The binder covered a helical surface of a UPF0033 domain-containing protein from a Poribacteria bacterium. Proline, aromatic and valine side chains formed a hydrophobic strip there, bordered by charged and polar residues.

Target sequence: MRIKQEEEEESRRKTRRSRPARKPKVVKETKPVEEIVDSLDLKGVACPFNYVQAKVRLETMDIGQLLEVTIDDGEPIENVPKSLTNDGHEIVDTKKVGKHYRLTVRKGE

Starting minibinder, 68 residues: SSDEDFFEIFDEGLRKIKRAIREGSPEEVRRYFRELEEKLREVSGEYPEEVKRVLEELEEYIEERLGR

Predicted starting complex, target first:
């Protein structure tokens, strides 16, 4: 009974297609909202340590889930997205926020 | 280069840990983690806090995969 209730609540969020109150307008697939499930603040973290931390965090996630990663300008924004892409992940959004960049990374295989 | 050594050592260690988790051997997971920790501290001894944070992230991954 307890397990069923927990699964039903989680399934309701995923399979019921009850959309978030805020509608993201960027994706038009059968699952139109790809929810960011975690965030990783790597401001002030130098290469390669920033990349390795993001790499490990992505290993905790399911394929297709989104991780938000914040990194510095300069060497991090030049290298971290390339390294994550080389690992098979996808950079689906990049926003400059002040002197930093906020990446949205989709977990690949 | 020391950056290339760090990447290679970390990648190999992570692969061993993932395999040990998949094969259900928590003792091998802890052994491989300690071996990886030692190697990373040796190759990147000038960056102890950065290595510490990488290892903390890996510990969280391990705890999640082992059910704790």
């Amino acid at each position: 009974m307890r397990i069923k209730q927990e699964e039903e609540e989680e399934s309701r969020r995923k399979t019921r297609r009850s959309r978030p109150a805020r509608k993201p307008k960027v994706v038009k697939e059968t699952k139109p909202v790809e929810e960011i499930v975690d965030s990783l603040d790597l401001k002030g973290v130098a290469c390669p340590f920033n990349y390795v931390q993001a790499k490990v965090r992505l290993e905790t996630m399911d394929i297709g889930q989104l991780l938000e990663v914040t990194i510095d300008d300069g060497e991090p924004i030049e290298n971290v997205p390339k390294s994550l892409t080389n690992d098979g992940h996808e950079i689906v959004d990049t926003k400059k926020v002040g002197k930093h960049y906020r990446l949205t990374v989709r977990k690949g295989e | 280069s020391s950056d290339e050594d760090f990447f290679e050592i970390f990648d190999e260690g992570l692969r061993k840990i993932k395999r040990a988790i998949r094969e259900g051997s928590p003792e091998e997971v802890r052994r491989y983690f300690r071996e990886l920790e030692e190697k990373l501290r040796e190759v990147s001894g000038e960056y102890p806090e950065e290595v510490k944070r990488v290892l903390e992230e890996l510990e969280e991954y391990i705890e999640e995969r082992l059910g704790r």

The binder's first helix laid Asp3, Phe6, Phe7 and Phe10 along target Pro48, Phe49, Tyr51, Val52 and Val56. Its third helix ran alongside, with Val54, Glu57 and Tyr61 spanning the surface from target Phe49 to Thr60. Nothing was measured in a laboratory: all structures were predicted, and each effect was judged from the computed interface. Mutations were made in the binder, always on the best version so far, called the working design.

## Design 1

Phe6Met/Asp11Asn/Glu57Tyr/Glu64Asn was predicted to diminish binding greatly. Binder Phe6 had rested against target Pro48, Phe49 and Val52, and binder Glu57 had formed a salt bridge with target Arg57. Losing the ring or the charge may have mattered, but the variant could not be placed reliably on the target.

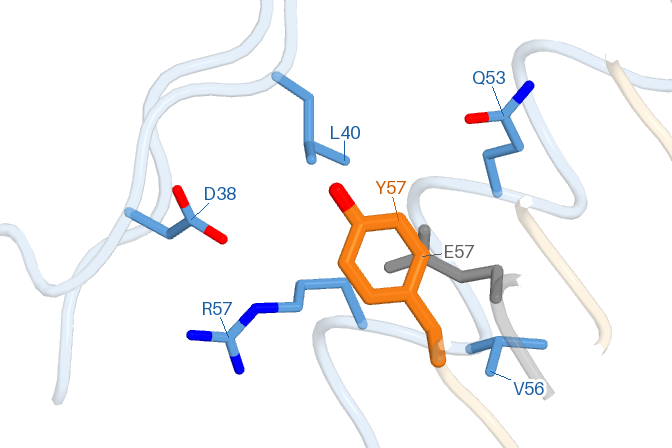
Glu57Tyr near target Gln53, Val56 and Arg57, with the old side chain gray, the new one orange and target residues blue. These views use one predicted model apiece and draw its polar contacts as dashes; some don't hold up in repeat predictions, and the text doesn't count them.

## Design 2

Val54Thr gave a much poorer predicted binder. The third-helix valine had sat against target Phe49 and Val52, whereas threonine met target Val56 in a shifted pose, and binder Tyr61 lost that contact. The two side chains are similar in size, so a hydroxyl probably suited this hydrophobic spot badly.

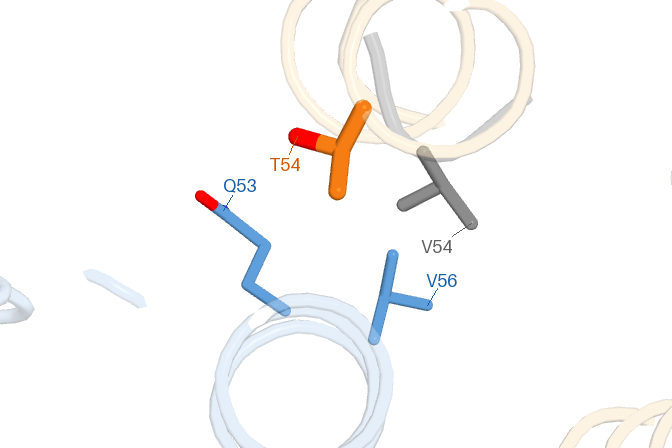
Val54Thr with target Gln53 and Val56, the old binder overlaid on the new pose.

## Design 3

With Phe6Tyr/Phe10His/Asp11Val/Arg53Val, predicted binding diminished sharply. The two first-helix phenylalanines had together covered target Pro48, Phe49, Val52 and Val56. More polar rings may have been harder to bury there, although no dependable complex emerged to show this.

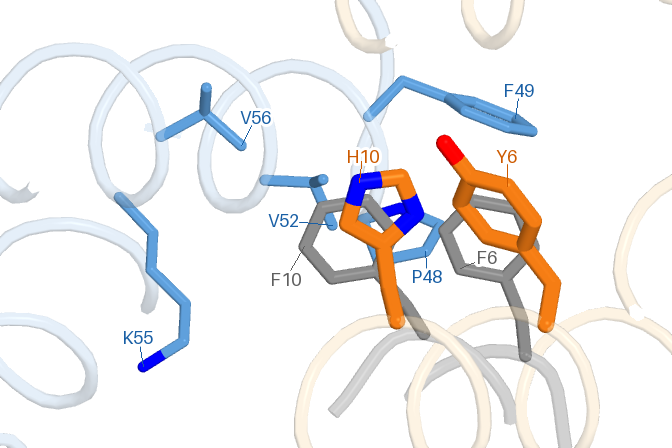
Phe6Tyr and Phe10His with target Pro48, Phe49, Val52 and Val56.

## Design 4

Phe7Met/Val51Ser/Arg53Leu/Arg65Tyr was a poorer predicted binder. Binder Met7 reached target Pro48 and Val52 as well as Tyr51, but Tyr65 lost the arginine's hydrogen bond to the backbone of target Glu59. The pose moved, separating binder Val54 from target Phe49 and binder Tyr61 from target Val56. These third-helix losses may have outweighed the new packing.

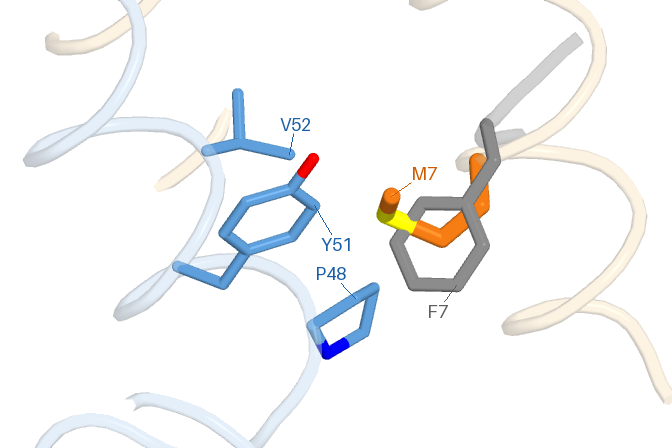
Phe7Met beside target Pro48, Tyr51 and Val52.

## Design 5

Phe7Leu was predicted to boost binding greatly, and the variant became the working design. Phenylalanine had leaned on target Tyr51, while leucine engaged both Tyr51 and Pro48. A side chain smaller than the rigid ring probably fitted more easily between the first helix and this end of the strip.

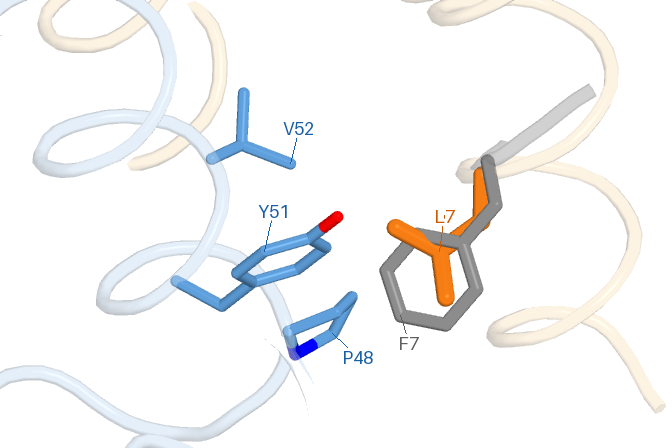
Phe7Leu beside target Pro48, Tyr51 and Val52.

## Design 6

Phe10Met/Ser44Trp/Val54Phe/Glu64Asp produced a far poorer predicted binder, with no trustworthy pose. Binder Phe10 had covered target Val52 and Val56, and binder Ser44 and Val54 had both adjoined target Phe49. Large rings at the latter two positions may have crowded the interface.

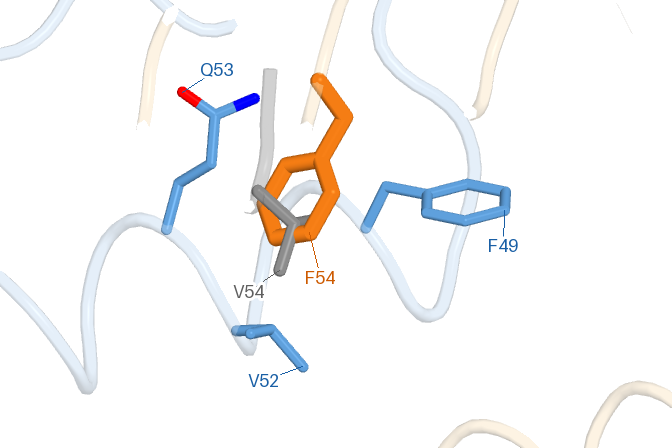
Val54Phe with target Phe49, Val52 and Gln53.

## Design 7

Asp3Pro/Tyr47Asp/Glu50Asp/Lys52Asp was predicted to diminish binding. Binder positions 3 and 50 kept their contacts with target Pro48 and Phe49, respectively, and position 52 stayed off the interface. In the binder's loop, Asp47 gave up the tyrosine's packing against target Phe49, a plausible cause that was not tested alone.

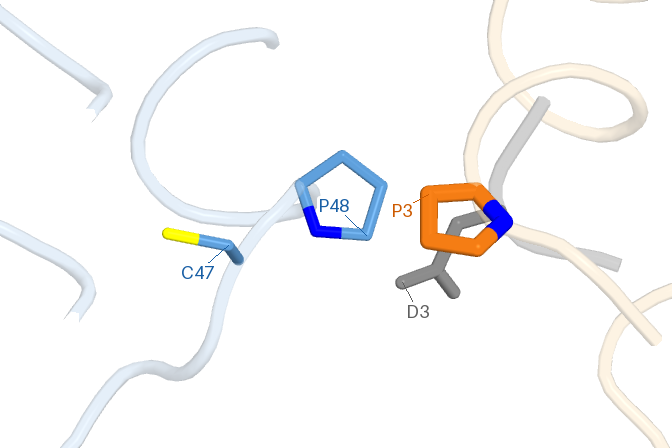
Asp3Pro next to target Cys47 and Pro48.

## Design 8

Predicted binding was greatly diminished by Asp3Phe/Glu50Ile/Glu57Gln/Tyr61Lys. The binder lost both the charge that had paired with target Arg57 and the ring that had lain across target Val56, Glu59 and Thr60. Either could have loosened the third helix, but the new contacts were too uncertain to read.

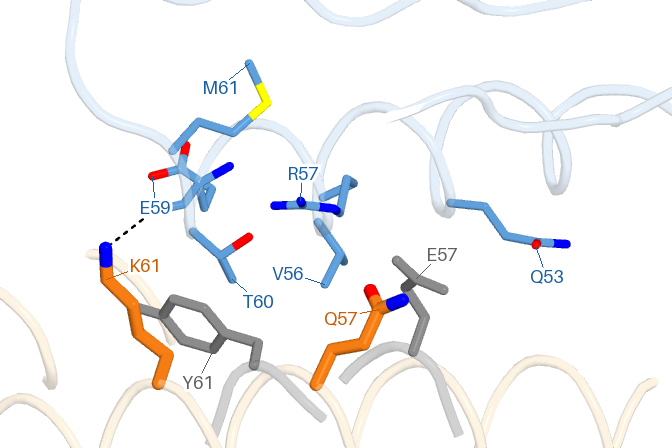
Tyr61Lys and Glu57Gln with target Val56, Arg57, Glu59 and Thr60.

## Design 9

Leu7Ile/Asp11Glu/Val51Leu/Leu58Lys was a much poorer predicted binder and found no reliable placement. Binder Leu7 had engaged target Pro48 and Tyr51, while the other three residues had only grazed the target. One possible cost was the charge of binder Lys58 near hydrophobic target Val56.

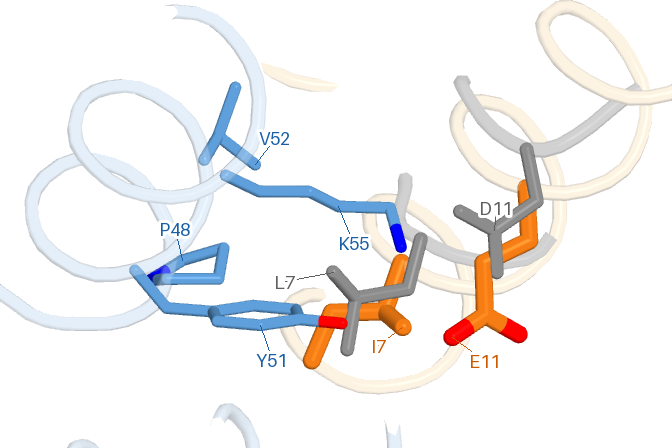
Leu7Ile and Asp11Glu with target Pro48, Tyr51, Val52 and Lys55.

## Design 10

Leu7Thr left predicted binding about the same, and leucine was retained. Threonine only brushed target Pro48, Tyr51 and Val52, so leucine's closer packing appeared dispensable. This suggested that the earlier gain came mainly from removing the bulky phenylalanine.

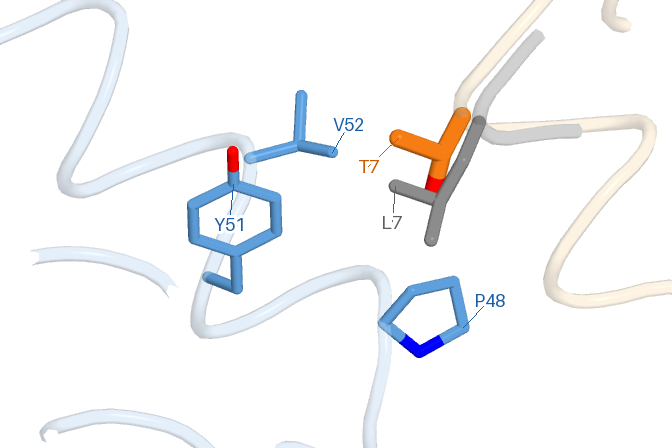
Leu7Thr beside target Pro48, Tyr51 and Val52.

## Design 11

Arg41Lys made little difference to predicted binding and was not kept. This second-helix position stayed positively charged and had no stable target contact with either residue. Binder Tyr61 lost its contact with target Val56 at no evident cost.

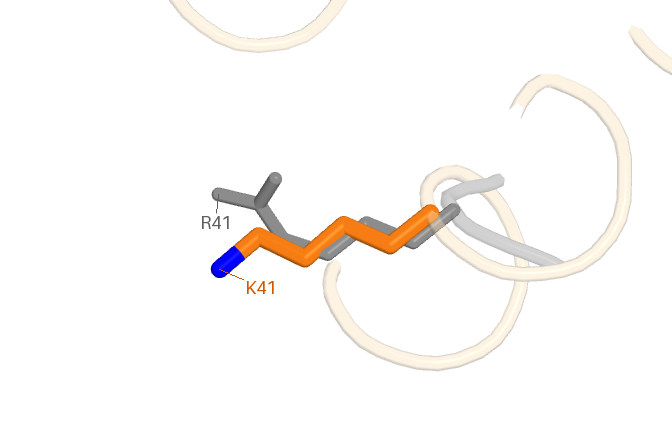
Arg41Lys, with no target residue near enough to be drawn.

## Design 12

Asp3Glu/Ser44Phe/Leu58Val/Glu64Lys was neither a better nor a poorer predicted binder, and was set aside. Binder Val58 and Lys64 packed more closely against target Val56 and Thr60, respectively, and position 3 stayed on target Pro48. Target Phe49 lost binder positions 44 and 47 but gained binder Val51, so gains and losses may have cancelled.

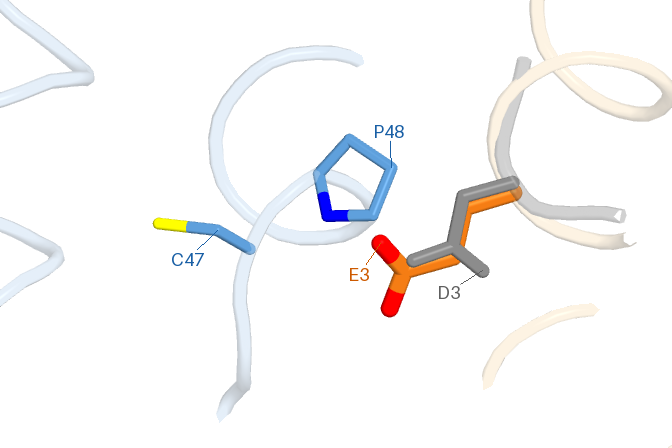
Asp3Glu with target Cys47 and Pro48, the old binder overlaid on the new pose.

## Design 13

Ser44Ala/Tyr47Glu/Glu50Asn/Leu58Gln was predicted to diminish binding severely. The first three positions had surrounded target Phe49, and binder Leu58 had lightly touched target Val56. Replacing tyrosine and leucine with polar side chains may have removed hydrophobic support, though no credible pose was available to confirm it.

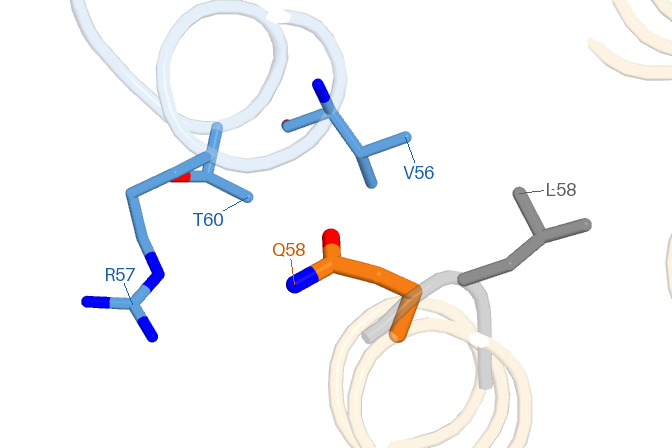
Leu58Gln with target Val56, Arg57 and Thr60, the variant overlaid on the earlier design's pose.

## Design 14

Asp3Ala/Leu14Phe/Arg53Gly/Arg65Met was a better predicted binder, and all four mutations joined Leu7 in the working design. Binder Leu14 had scarcely reached target Lys55, but in the shifted pose Phe14 lay against target Val56 and Glu59. Binder Met65 settled on target Thr60, whereas the arginine had only skimmed target Glu59. Positions 3 and 53 kept their contacts. Added nonpolar packing at this end of the site was a likely explanation, although no mutation was isolated.

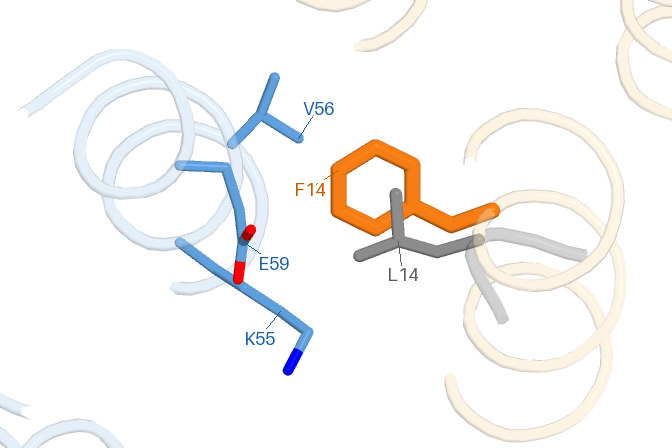
Leu14Phe with target Lys55, Val56 and Glu59.

## Design 15

Predicted binding was essentially unchanged by Glu59Asp, which was not carried forward. The binder's own Glu59, on the third helix, made no lasting contact with the target, and neither did the shorter acid.

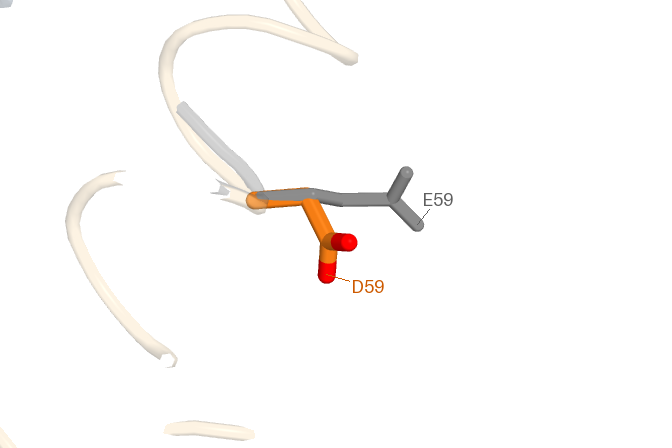
Binder Glu59Asp, with no target residue close enough to show.

## Design 16

Leu7Val/Ser44Phe/Glu50Asn/Leu58Val gave a comparable predicted binder, so the working design stood. Binder Val7 still met target Pro48 and Tyr51, while Phe44 lost the serine's contact with target Phe49. A shift in pose brought binder Phe6 onto target Pro48 and binder Asp11 into a salt bridge with target Lys55, perhaps compensating.

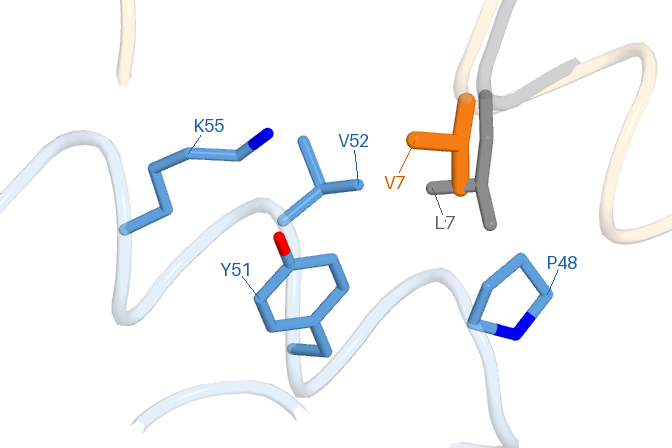
Leu7Val beside target Pro48, Tyr51, Val52 and Lys55.

## Design 17

Tyr32His was predicted neither to boost nor to diminish binding appreciably, and was not adopted. Neither ring at this second-helix position made a consistent contact with the target.

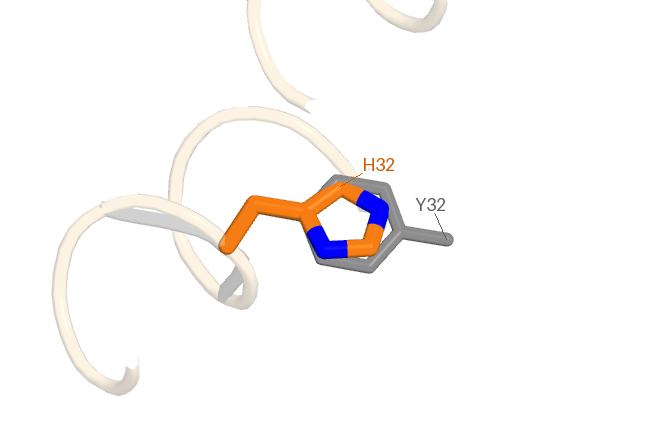
Tyr32His, with the old binder overlaid on the new pose and no target residue near enough to be drawn.

## Design 18

Asp11Asn/Phe14Trp/Lys18Trp/Glu64Ala yielded a far poorer predicted binder. Binder Trp14 kept the phenylalanine's contacts and added target Lys55, but Trp18 exchanged a salt bridge with target Glu59 for contact with target Met1. The pose changed, and binder positions 64 and 65 both left target Thr60. The lost charge pair and the bulk of two tryptophans may each have contributed.

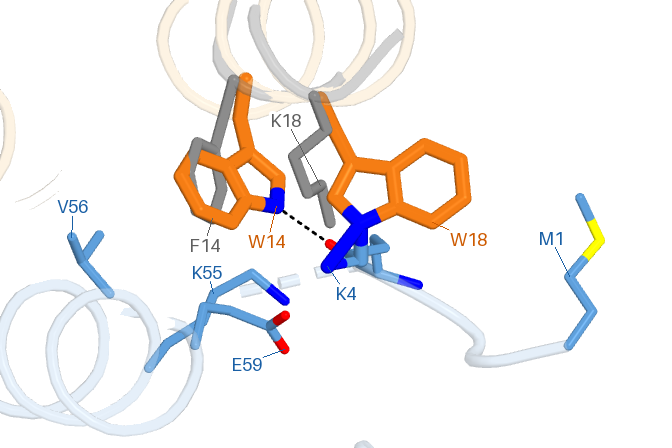
Phe14Trp and Lys18Trp with target Met1, Lys55, Val56 and Glu59, the old binder overlaid on the new pose.

## Design 19

Phe6Val/Phe10Met/Glu57Tyr/Arg68Glu was predicted to diminish binding greatly. Binder Tyr57 touched target Leu40, Val56 and Arg57 but could not replace the salt bridge, and binder Glu68 lost the arginine's hydrogen bond to the backbone of target Thr60. In the altered pose, binder positions 10 and 61 came off target Val56, and binder Met65 came off target Thr60. The damage may therefore have been cumulative.

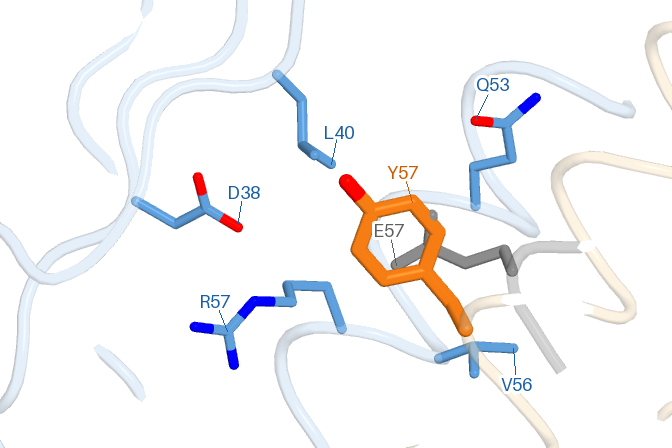
Glu57Tyr with target Leu40, Val56 and Arg57.

## The final design and what the target favored

Design 14 was the best overall and a far better predicted binder than the start. In total it carried Asp3Ala/Phe7Leu/Leu14Phe/Arg53Gly/Arg65Met.

Final sequence: SSAEDFLEIFDEGFRKIKRAIREGSPEEVRRYFRELEEKLREVSGEYPEEVKGVLEELEEYIEEMLGR

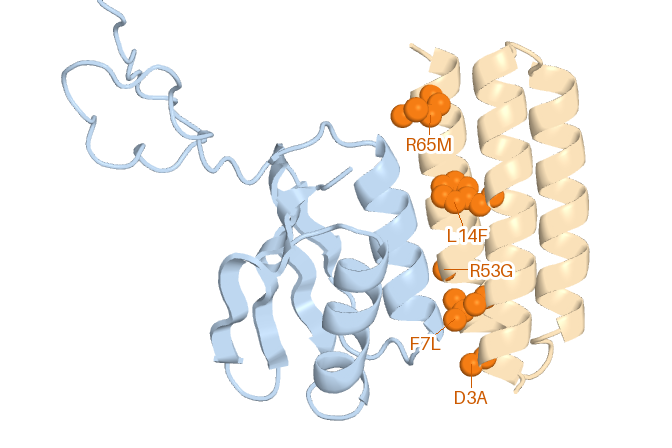
The final complex, with the target pale blue, the binder pale orange and side chains that differ from the start as orange spheres.

The predictions favored hydrophobic cover of target Phe49, Val52 and Val56 by binder Phe6, Phe10, Val54 and Tyr61, flanked by salt bridges from binder Glu57 to target Arg57 and from binder Lys18 to target Glu59. Every design that altered one of these six was a much poorer predicted binder, though only Val54 was tested alone. At binder position 7, facing target Pro48 and Tyr51, the predictions preferred something smaller than phenylalanine, with leucine and threonine about equal. They also favored a set of mutations that placed binder Phe14 and Met65 over target Val56, Glu59 and Thr60.

The clearest things to avoid in the binder were phenylalanine at position 7 and polar threonine at 54. On the weaker evidence of combined mutations, the predictions also disfavored more polar rings at 6 and 10, tryptophans at 14 and 18, an acid at 47, a large ring at 54, and lysine or glutamine at 58.